Student: The target is bacterial ribonuclease HI: MKTEKPVREAVVFSDGASSGNPGPAGIGVVVIIGDKKIVLSEPIGNATNNVAEYSALIRGLETALKQRADAVNIRLDSELIVRQLNGVYRVKNEGLVPLYRKVCALLENFRSYNITHIPRTENSEADSLAKKAVQRVNR

The starting binder is a nanobody: DVQLQESGGGLVQAGGSLRLSCAASGSLSSFLFTGWWRQAPGKEREFVARISPGGKTQLADSVKGRFTISIDSAENTLALQMNRLKPEDTAVYYCFAQDVDTYWGQGTQVTVSS

Co-folded model of the target and the binder:
């Protein structure tokens, strides 16, 4: 039978923004898979920056799964969240625990994944999408 | 309160193999991830590999193709098969179990001589 089948790999950029931390918040997501690029800019109500960041990642992973990704490369500019997902930092904030667990559960759906911390300058599109979503809530 | 105990460390020549084991007082399948980190002298602890109860794995780029991580559900043990060892792999290897908190073993020394 087949020795190997092609792996559908998605790249996910995500970022969250909050006006006031907590306050009106939004998420920005960019998913690249094959020759497709999917962007999301969505308000999420009142939240902290970290809640928005986790929420953005959840939506990015859900989008990658809807696109039938087998593997995902996750790119975040939040060092805190990367360290929490890698187990280096304890998730002390009770409001983040359910989101952290949701991300970990979503990761089970991929054959493999990678979580990379990137500089903020390399995450500008996701940042802009998140900020636009916040501005829509403030109207 | 999970206790983790590593075994299988030792001295090996470059190109050789070692198999590390980690036994746990609680069920390994109850954690989000279990795996290994390592720390070389004078360096920060670095990720090596982790595995979920569903068998999904993440490996550091530096060990891909050489290391394999597995869980033996019947024995409730975590294993790390390390092949084609290099002097750069010399470190204390720590077993970990990750949920909201991360629990660590005491470590086992792996020394790879050239």
């Amino acid at each position: 039978m087949k020795t190997e089948k092609p792996v559908r790999e998605a790249v996910v950029f995500s970022d969250g923004a909050s006006s006031g931390n907590p306050g009106p918040a939004g998420i920005g997501v960019v998913v690249i898979i094959g020759d497709k690029k999917i962007v999301l800019s969505e308000p999420i109500g009142n939240a902290t920056n970290n809640v928005a960041e986790y929420s953005a990642l959840i939506r990015g992973l859900e989008t990658a799964l809807k696109q039938r990704a087998d593997a995902v490369n996750i790119r975040l500019d939040s060092e805190l969240i990367v360290r929490q997902l890698n187990g280096v930092y304890r998730v002390k904030n009770e409001g983040l625990v359910p989101l952290y667990r949701k991300v970990c559960a979503l990761l089970e759906n991929f054959r493999s994944y990678n979580i990379t911390h990137i500089p903020r300058t390399e995450n500008s599109e996701a940042d802009s999408l998140a900020k636009k979503a916040v501005q829509r809530v403030n109207r | 309160d999970v206790q983790l105990q590593e075994s299988g460390g030792g001295l090996v020549q470059a190109g050789g193999s070692l198999r590390l084991s980690c036994a746990a007082s609680g069920s390994l399948s109850s954690f989000l991830f279990t795996g290994w980190w390592r720390q070389a002298p004078g360096k920060e602890r670095e990720f090596v590999a982790r595995i979920s109860p569903g068998g999904k794995t993440q490996l550091a780029d530096s060990v891909k193709g050489r290391f394999t991580i597995s869980i033996d559900s019947a024995e409730n043990t975590l294993a790390l098969q390390m092949n084609r060892l290099k002097p750069e792999d010399t470190a204390v290897y720590y077993c970990f179990a990750q949920d909201v908190d991360t629990y660590w073993g005491q470590g086992t020394q792996v020394t790879v001589s050239s």

With residues numbered sequentially along each chain, how does it sit?

Tutor: Every structure and outcome here is computed, not measured. The binder's CDR1 rests on the target helix bearing Tyr100 and Cys104. CDR2 meets the target's Leu85, Glu108 and strand residue Tyr113, while CDR3 reaches its Gly87 to Val91 loop, Val97, Tyr100 and Arg101. This design is our template until one outperforms it.

Student: Is serine in place of Gln58, in CDR2, an improvement or a regression?

Tutor: A large predicted regression. Glutamine packs against the target's Tyr113, and the variant has no reliable pose. Shortening may remove support that this template needs.

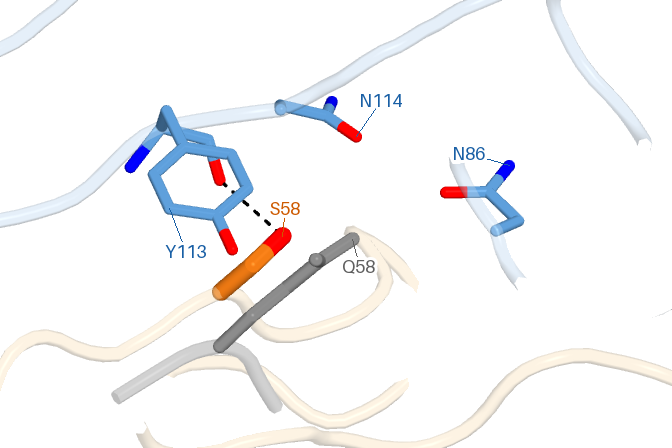
Serine in place of Gln58 near the target's Asn86, Tyr113 and Asn114, with the old side chain gray, the new orange and the target blue. Only one of the repeated predictions is pictured each time, with dashes for its possible hydrogen bonds; only those that persist from model to model count as bonds in the text.

Student: Does isoleucine in place of CDR2's Arg50 leave affinity intact?

Tutor: No, predicted affinity drops sharply, with no settled pose. Arginine hydrogen-bonds to the target's Leu85 backbone and Tyr113, which a hydrocarbon side chain cannot do.

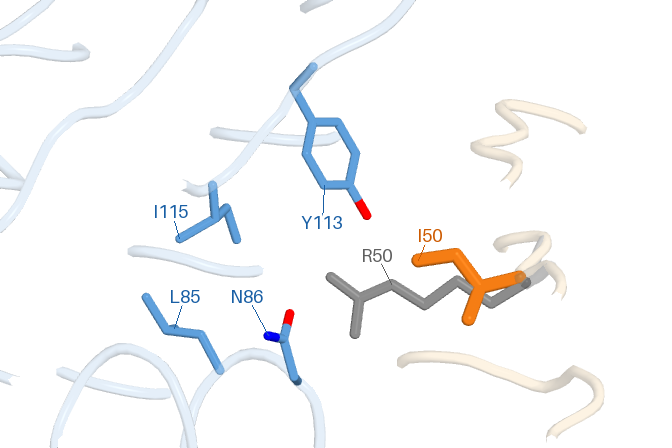
Isoleucine in place of Arg50, overlaid on the template's pose, near the target's Leu85 and Tyr113.

Student: Would alanine in place of Val100, in CDR3, bind less well?

Tutor: Yes, far less well in the prediction, and its placement is uncertain. Valine nestles against the target's Val91 and Val97; a methyl group is probably too small to substitute.

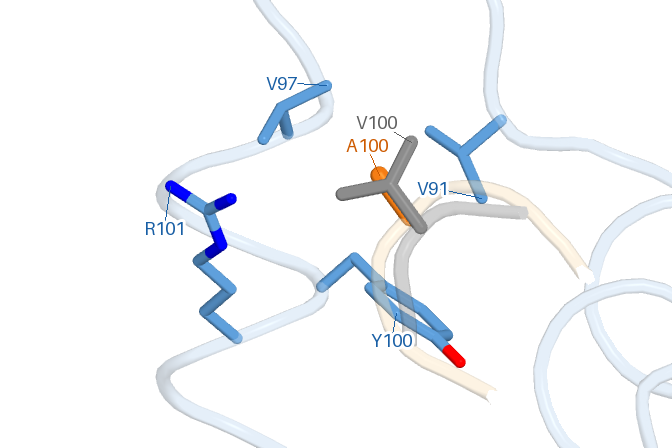
Alanine in place of Val100 near the target's Val91 and Val97.

Student: Does asparagine in place of CDR3's Gln98 strengthen or weaken binding?

Tutor: Neither; predicted binding stays about the same. The shorter amide keeps the hydrogen bond to the target's Tyr100 but leaves Leu85 and Gly87. The binder's Phe33 gains packing on Asn86 and Gly87, perhaps compensating. The template stays.

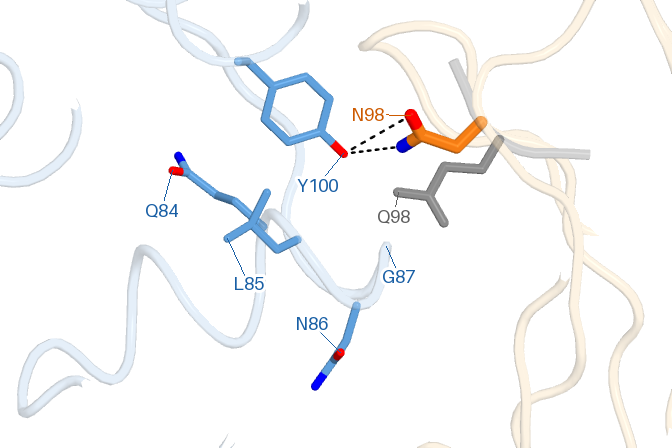
Asparagine in place of Gln98 near the target's Leu85, Gly87 and Tyr100.

Student: What happens to complex formation with valine in place of CDR1's Thr34, asparagine in place of Gln98 and threonine in place of Val100?

Tutor: It is predicted to be disfavoured, and no dependable pose emerges. Asparagine alone is neutral, so the other changes, or the combination, seem responsible. Thr34 has no steady target contact to explain it.

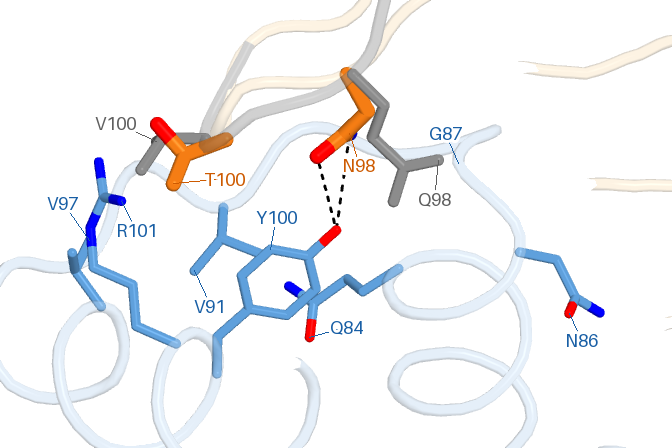
Threonine in place of Val100 and asparagine in place of Gln98 near the target's Val91, Val97 and Tyr100.

Student: Is the binder tighter or looser with leucine in place of CDR1's Phe33, asparagine in place of CDR2's Lys56 and isoleucine in place of Gln58?

Tutor: Much looser by prediction, without a clear pose. The original residues touch the target's Cys104, Glu108 and Tyr113 respectively, and their contributions cannot be separated.

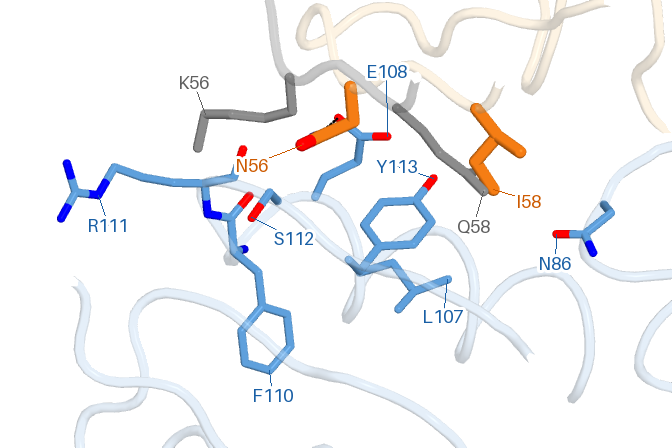
Asparagine in place of Lys56 and isoleucine in place of Gln58 near the target's Glu108 and Tyr113.

Student: Is tyrosine in place of CDR2's Pro53 an improvement or a regression?

Tutor: A large predicted regression, with the pose unresolved. Proline makes no lasting target contact, so contacts don't explain this. Its rigidity may shape the loop.

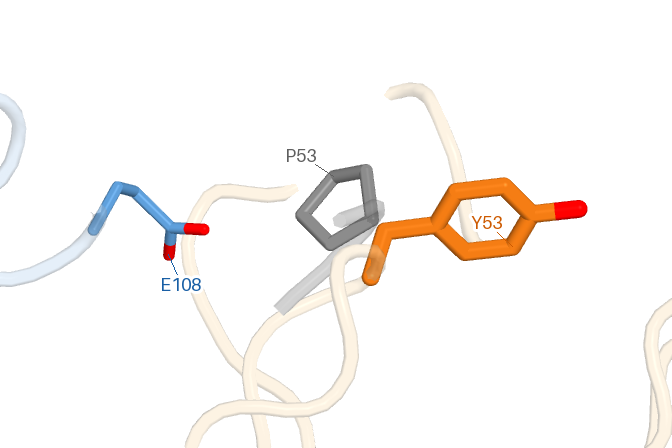
Tyrosine in place of Pro53 near the target's Glu108.

Student: Does glutamate in place of Val100 preserve affinity?

Tutor: Predicted affinity actually increases. Glutamate keeps the packing on the target's Val97, bonds backbone to backbone with Val91, and takes over the salt bridge to Arg101 from the binder's Asp99. Its length and charge seem to suit this partly greasy, partly positive patch. This becomes the template.

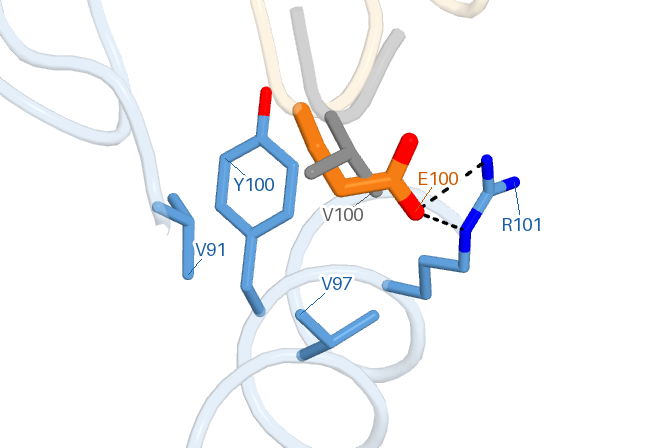
Glutamate in place of Val100 near the target's Val91, Val97 and Arg101.

Student: Would serine in place of Gln58, asparagine in place of Gln98 and threonine in place of Glu100 bind less well?

Tutor: No, they are predicted to bind far better, and the pose shifts. Ser58 packs on the target's Tyr113 and hydrogen-bonds to its backbone. Asn98 retains the bond to the target's Tyr100. Thr100 gives up the salt bridge but keeps the Val91 backbone bond and packs on Tyr100 and Arg101. The binder's Phe33 spreads onto Asn86, Gly87 and Tyr100. Serine alone fares badly earlier, so these shorter side chains probably work together. All three enter the template.

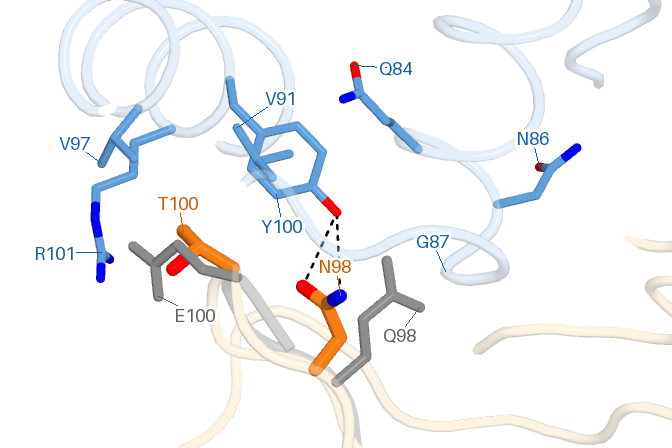
Threonine in place of Glu100 and asparagine in place of Gln98 near the target's Val91, Tyr100 and Arg101.

Student: Does asparagine in place of Ser58 strengthen or weaken binding?

Tutor: It is predicted to weaken it greatly. Asparagine still touches the target's Tyr113 but bonds to Asn86 instead of the strand backbone, and the binder's Asp101 loses its salt bridge to Arg90. This pose seems to depend on the small hydroxyl's fit against the strand.

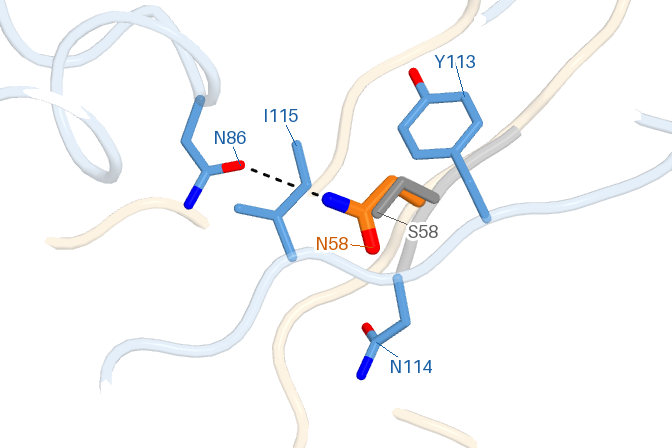
Asparagine in place of Ser58 near the target's Asn86 and Tyr113.

Student: How does complex formation fare with isoleucine in place of Phe33, tyrosine in place of Thr100 and glutamate in place of CDR3's Asp101?

Tutor: It is predicted to be strongly disfavoured, with no trustworthy pose. Phe33's broad packing, Thr100's fit by the target's Val91 and Asp101's pairing with Arg90 are all at stake. Crowding in CDR3 is one possible cause.

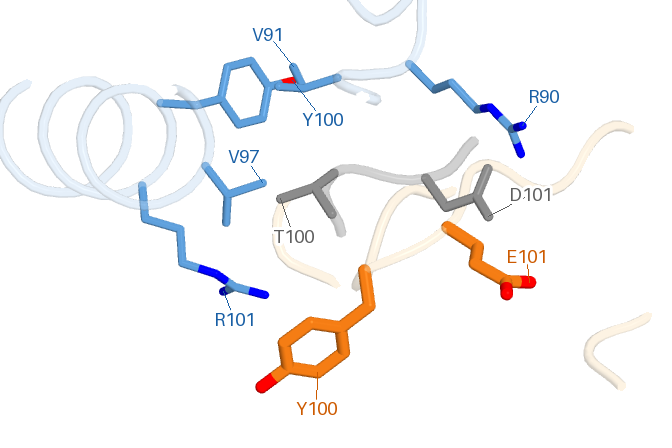
Tyrosine in place of Thr100 and glutamate in place of Asp101, overlaid on the template's pose, near the target's Arg90, Val91 and Arg101.

Student: Is binding tighter or looser with phenylalanine in place of CDR1's Leu32, isoleucine in place of Phe33 and leucine in place of Asn98?

Tutor: Much looser in the prediction, with no consistent placement. All three original residues meet the target's Tyr100. The CDR1 changes reshape that packing, and leucine cannot supply asparagine's hydrogen bond; any of these might matter.

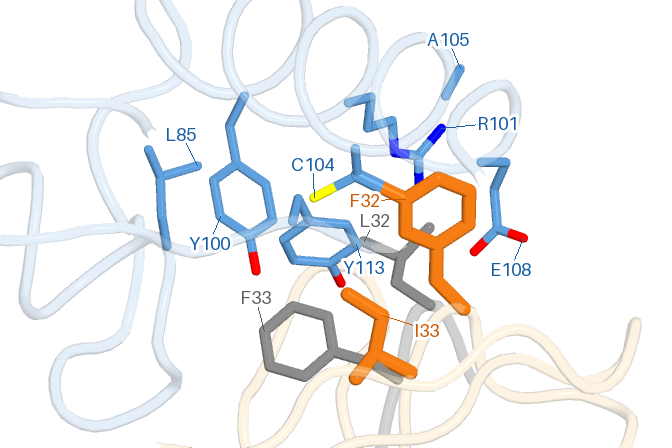
Isoleucine in place of Phe33 and phenylalanine in place of Leu32 near the target's Tyr100 and Cys104.

Student: Do glutamate in place of Leu32, tyrosine in place of Ser58 and methionine in place of CDR2's Leu59 make an improvement or a regression?

Tutor: A large predicted regression, again without a firm pose. Leu59 only grazes the target. Likelier causes are charge where Leu32 packs on the target's Tyr100 and Cys104, or bulk where Ser58 meets Tyr113.

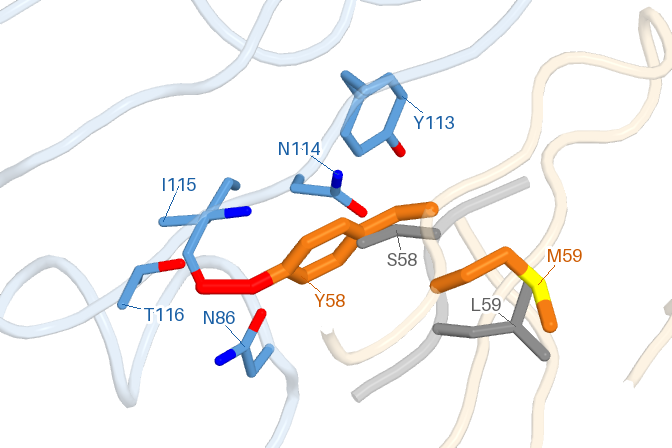
Tyrosine in place of Ser58 and methionine in place of Leu59 near the target's Tyr113 and Asn114.

Student: Does tyrosine in place of Phe33 leave affinity intact?

Tutor: No, predicted affinity drops. Tyrosine adds hydrogen bonds to the target's Tyr100 and the Leu85 and Gly87 backbones. However, the binder's Leu32 loses its packing on Tyr100, and Thr100 its Val91 bond. Accommodating the hydroxyl apparently costs more than it returns.

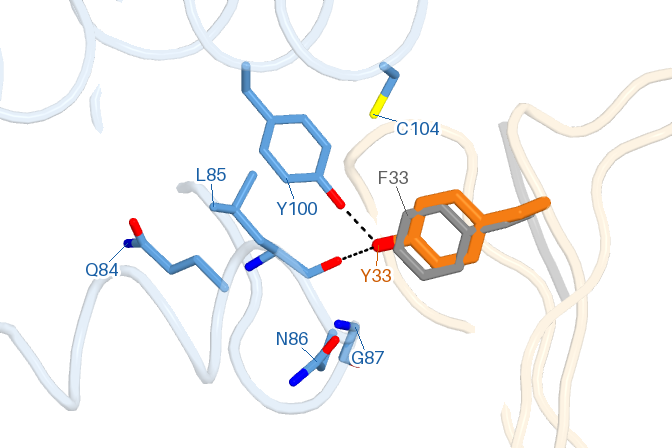
Tyrosine in place of Phe33 near the target's Leu85, Gly87 and Tyr100.

Student: Would leucine in place of Phe33, phenylalanine in place of CDR2's Thr57 and isoleucine in place of CDR3's Thr102 bind less well?

Tutor: Yes, far less well by prediction. Ile102 gains packing on the target's Tyr89 and Arg90, but Leu33 merely brushes the surface, position 57 loses its backbone bond to Tyr113, and the binder's Thr100 loses its hold. No single change can be blamed.

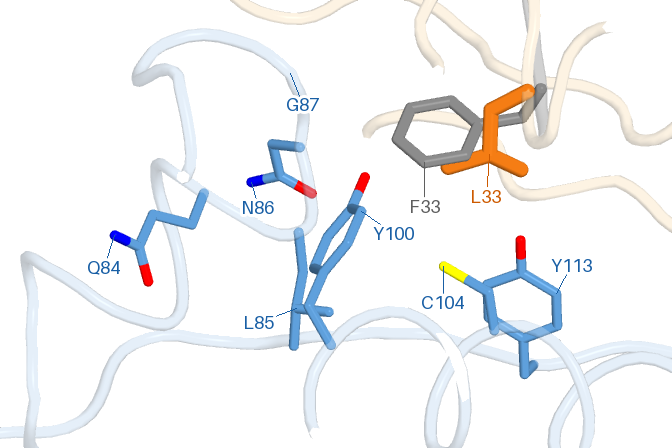
Leucine in place of Phe33 near the target's Leu85, Tyr100 and Tyr113.

Student: Does tyrosine in place of CDR3's Phe96 strengthen or weaken binding?

Tutor: It is predicted to weaken it. The ring stays on the target's Gly87 and gains a hydrogen bond to the Asn86 backbone. But the binder's Phe33 leaves Tyr100, and Lys56 loses its Glu108 backbone bond, suggesting that the hydroxyl unsettles the wider fit.

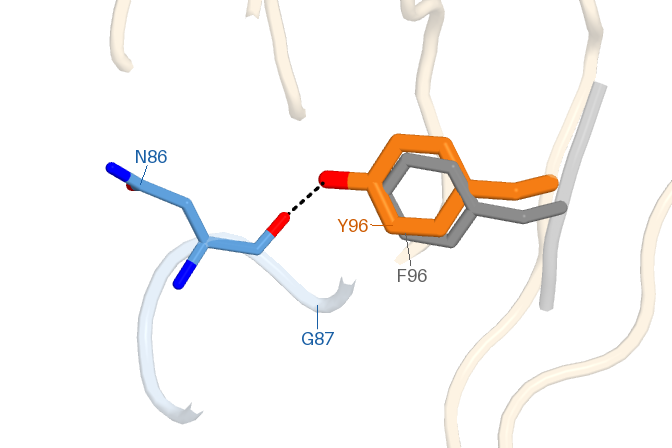
Tyrosine in place of Phe96 near the target's Asn86 and Gly87.

Student: What happens to complex formation with tryptophan in place of Arg50, arginine in place of Ser52 and proline in place of Lys56, all in CDR2?

Tutor: It is predicted to be strongly disfavoured, and the pose is undetermined. Arg50 bonds to the target's Leu85 and Tyr113, and Ser52 and Lys56 to Glu108. Replacing them together probably dismantles this polar network.

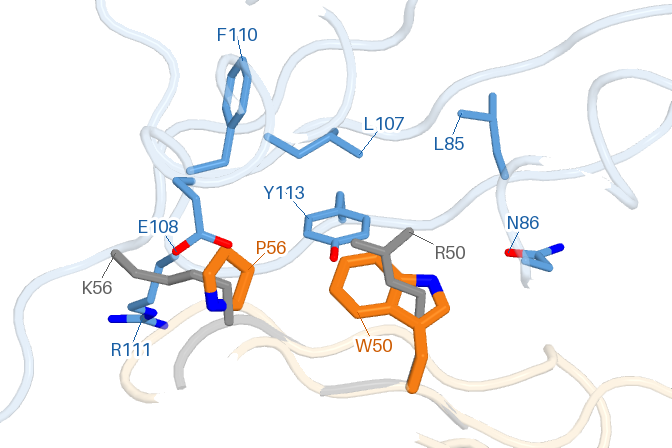
Tryptophan in place of Arg50 and proline in place of Lys56, overlaid on the template's pose, near the target's Leu85, Glu108 and Tyr113.

Student: Which design is best overall?

Tutor: The template with Ser58, Asn98 and Thr100. It is predicted to bind far better than the start, with moderate confidence in its interface. Its sequence is: DVQLQESGGGLVQAGGSLRLSCAASGSLSSFLFTGWWRQAPGKEREFVARISPGGKTSLADSVKGRFTISIDSAENTLALQMNRLKPEDTAVYYCFANDTDTYWGQGTQVTVSS

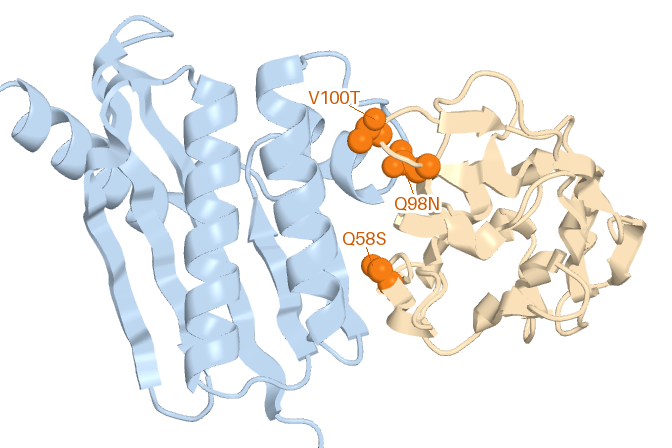
The whole final complex, with the target pale blue, the binder pale orange and side chains differing from the start as orange spheres.

Student: What does this target want from a binder?

Tutor: The predictions favour hydrophobic Leu32 and Phe33 against the target's Tyr100 and Cys104, and Phe96 against Gly87. CDR2 supplies hydrogen bonds: Arg50 to the target's Leu85 and Tyr113, Ser52 and Lys56 to Glu108, and Thr57 and Ser58 to the Tyr113 backbone. In CDR3, the favoured arrangement has the Asn98 amide on the target's Tyr100, compact Thr100 beside Val91, and acidic Asp101 opposite Arg90. Ser58, Asn98 and Thr100 are favoured as a set, and many other positions are tested only in groups.

The predictions argue against isoleucine at binder position 50, tyrosine at 53, asparagine at 58 and alanine at 100. They also discourage adding hydroxyls to Phe33 or Phe96, where new hydrogen bonds come with lost contacts elsewhere.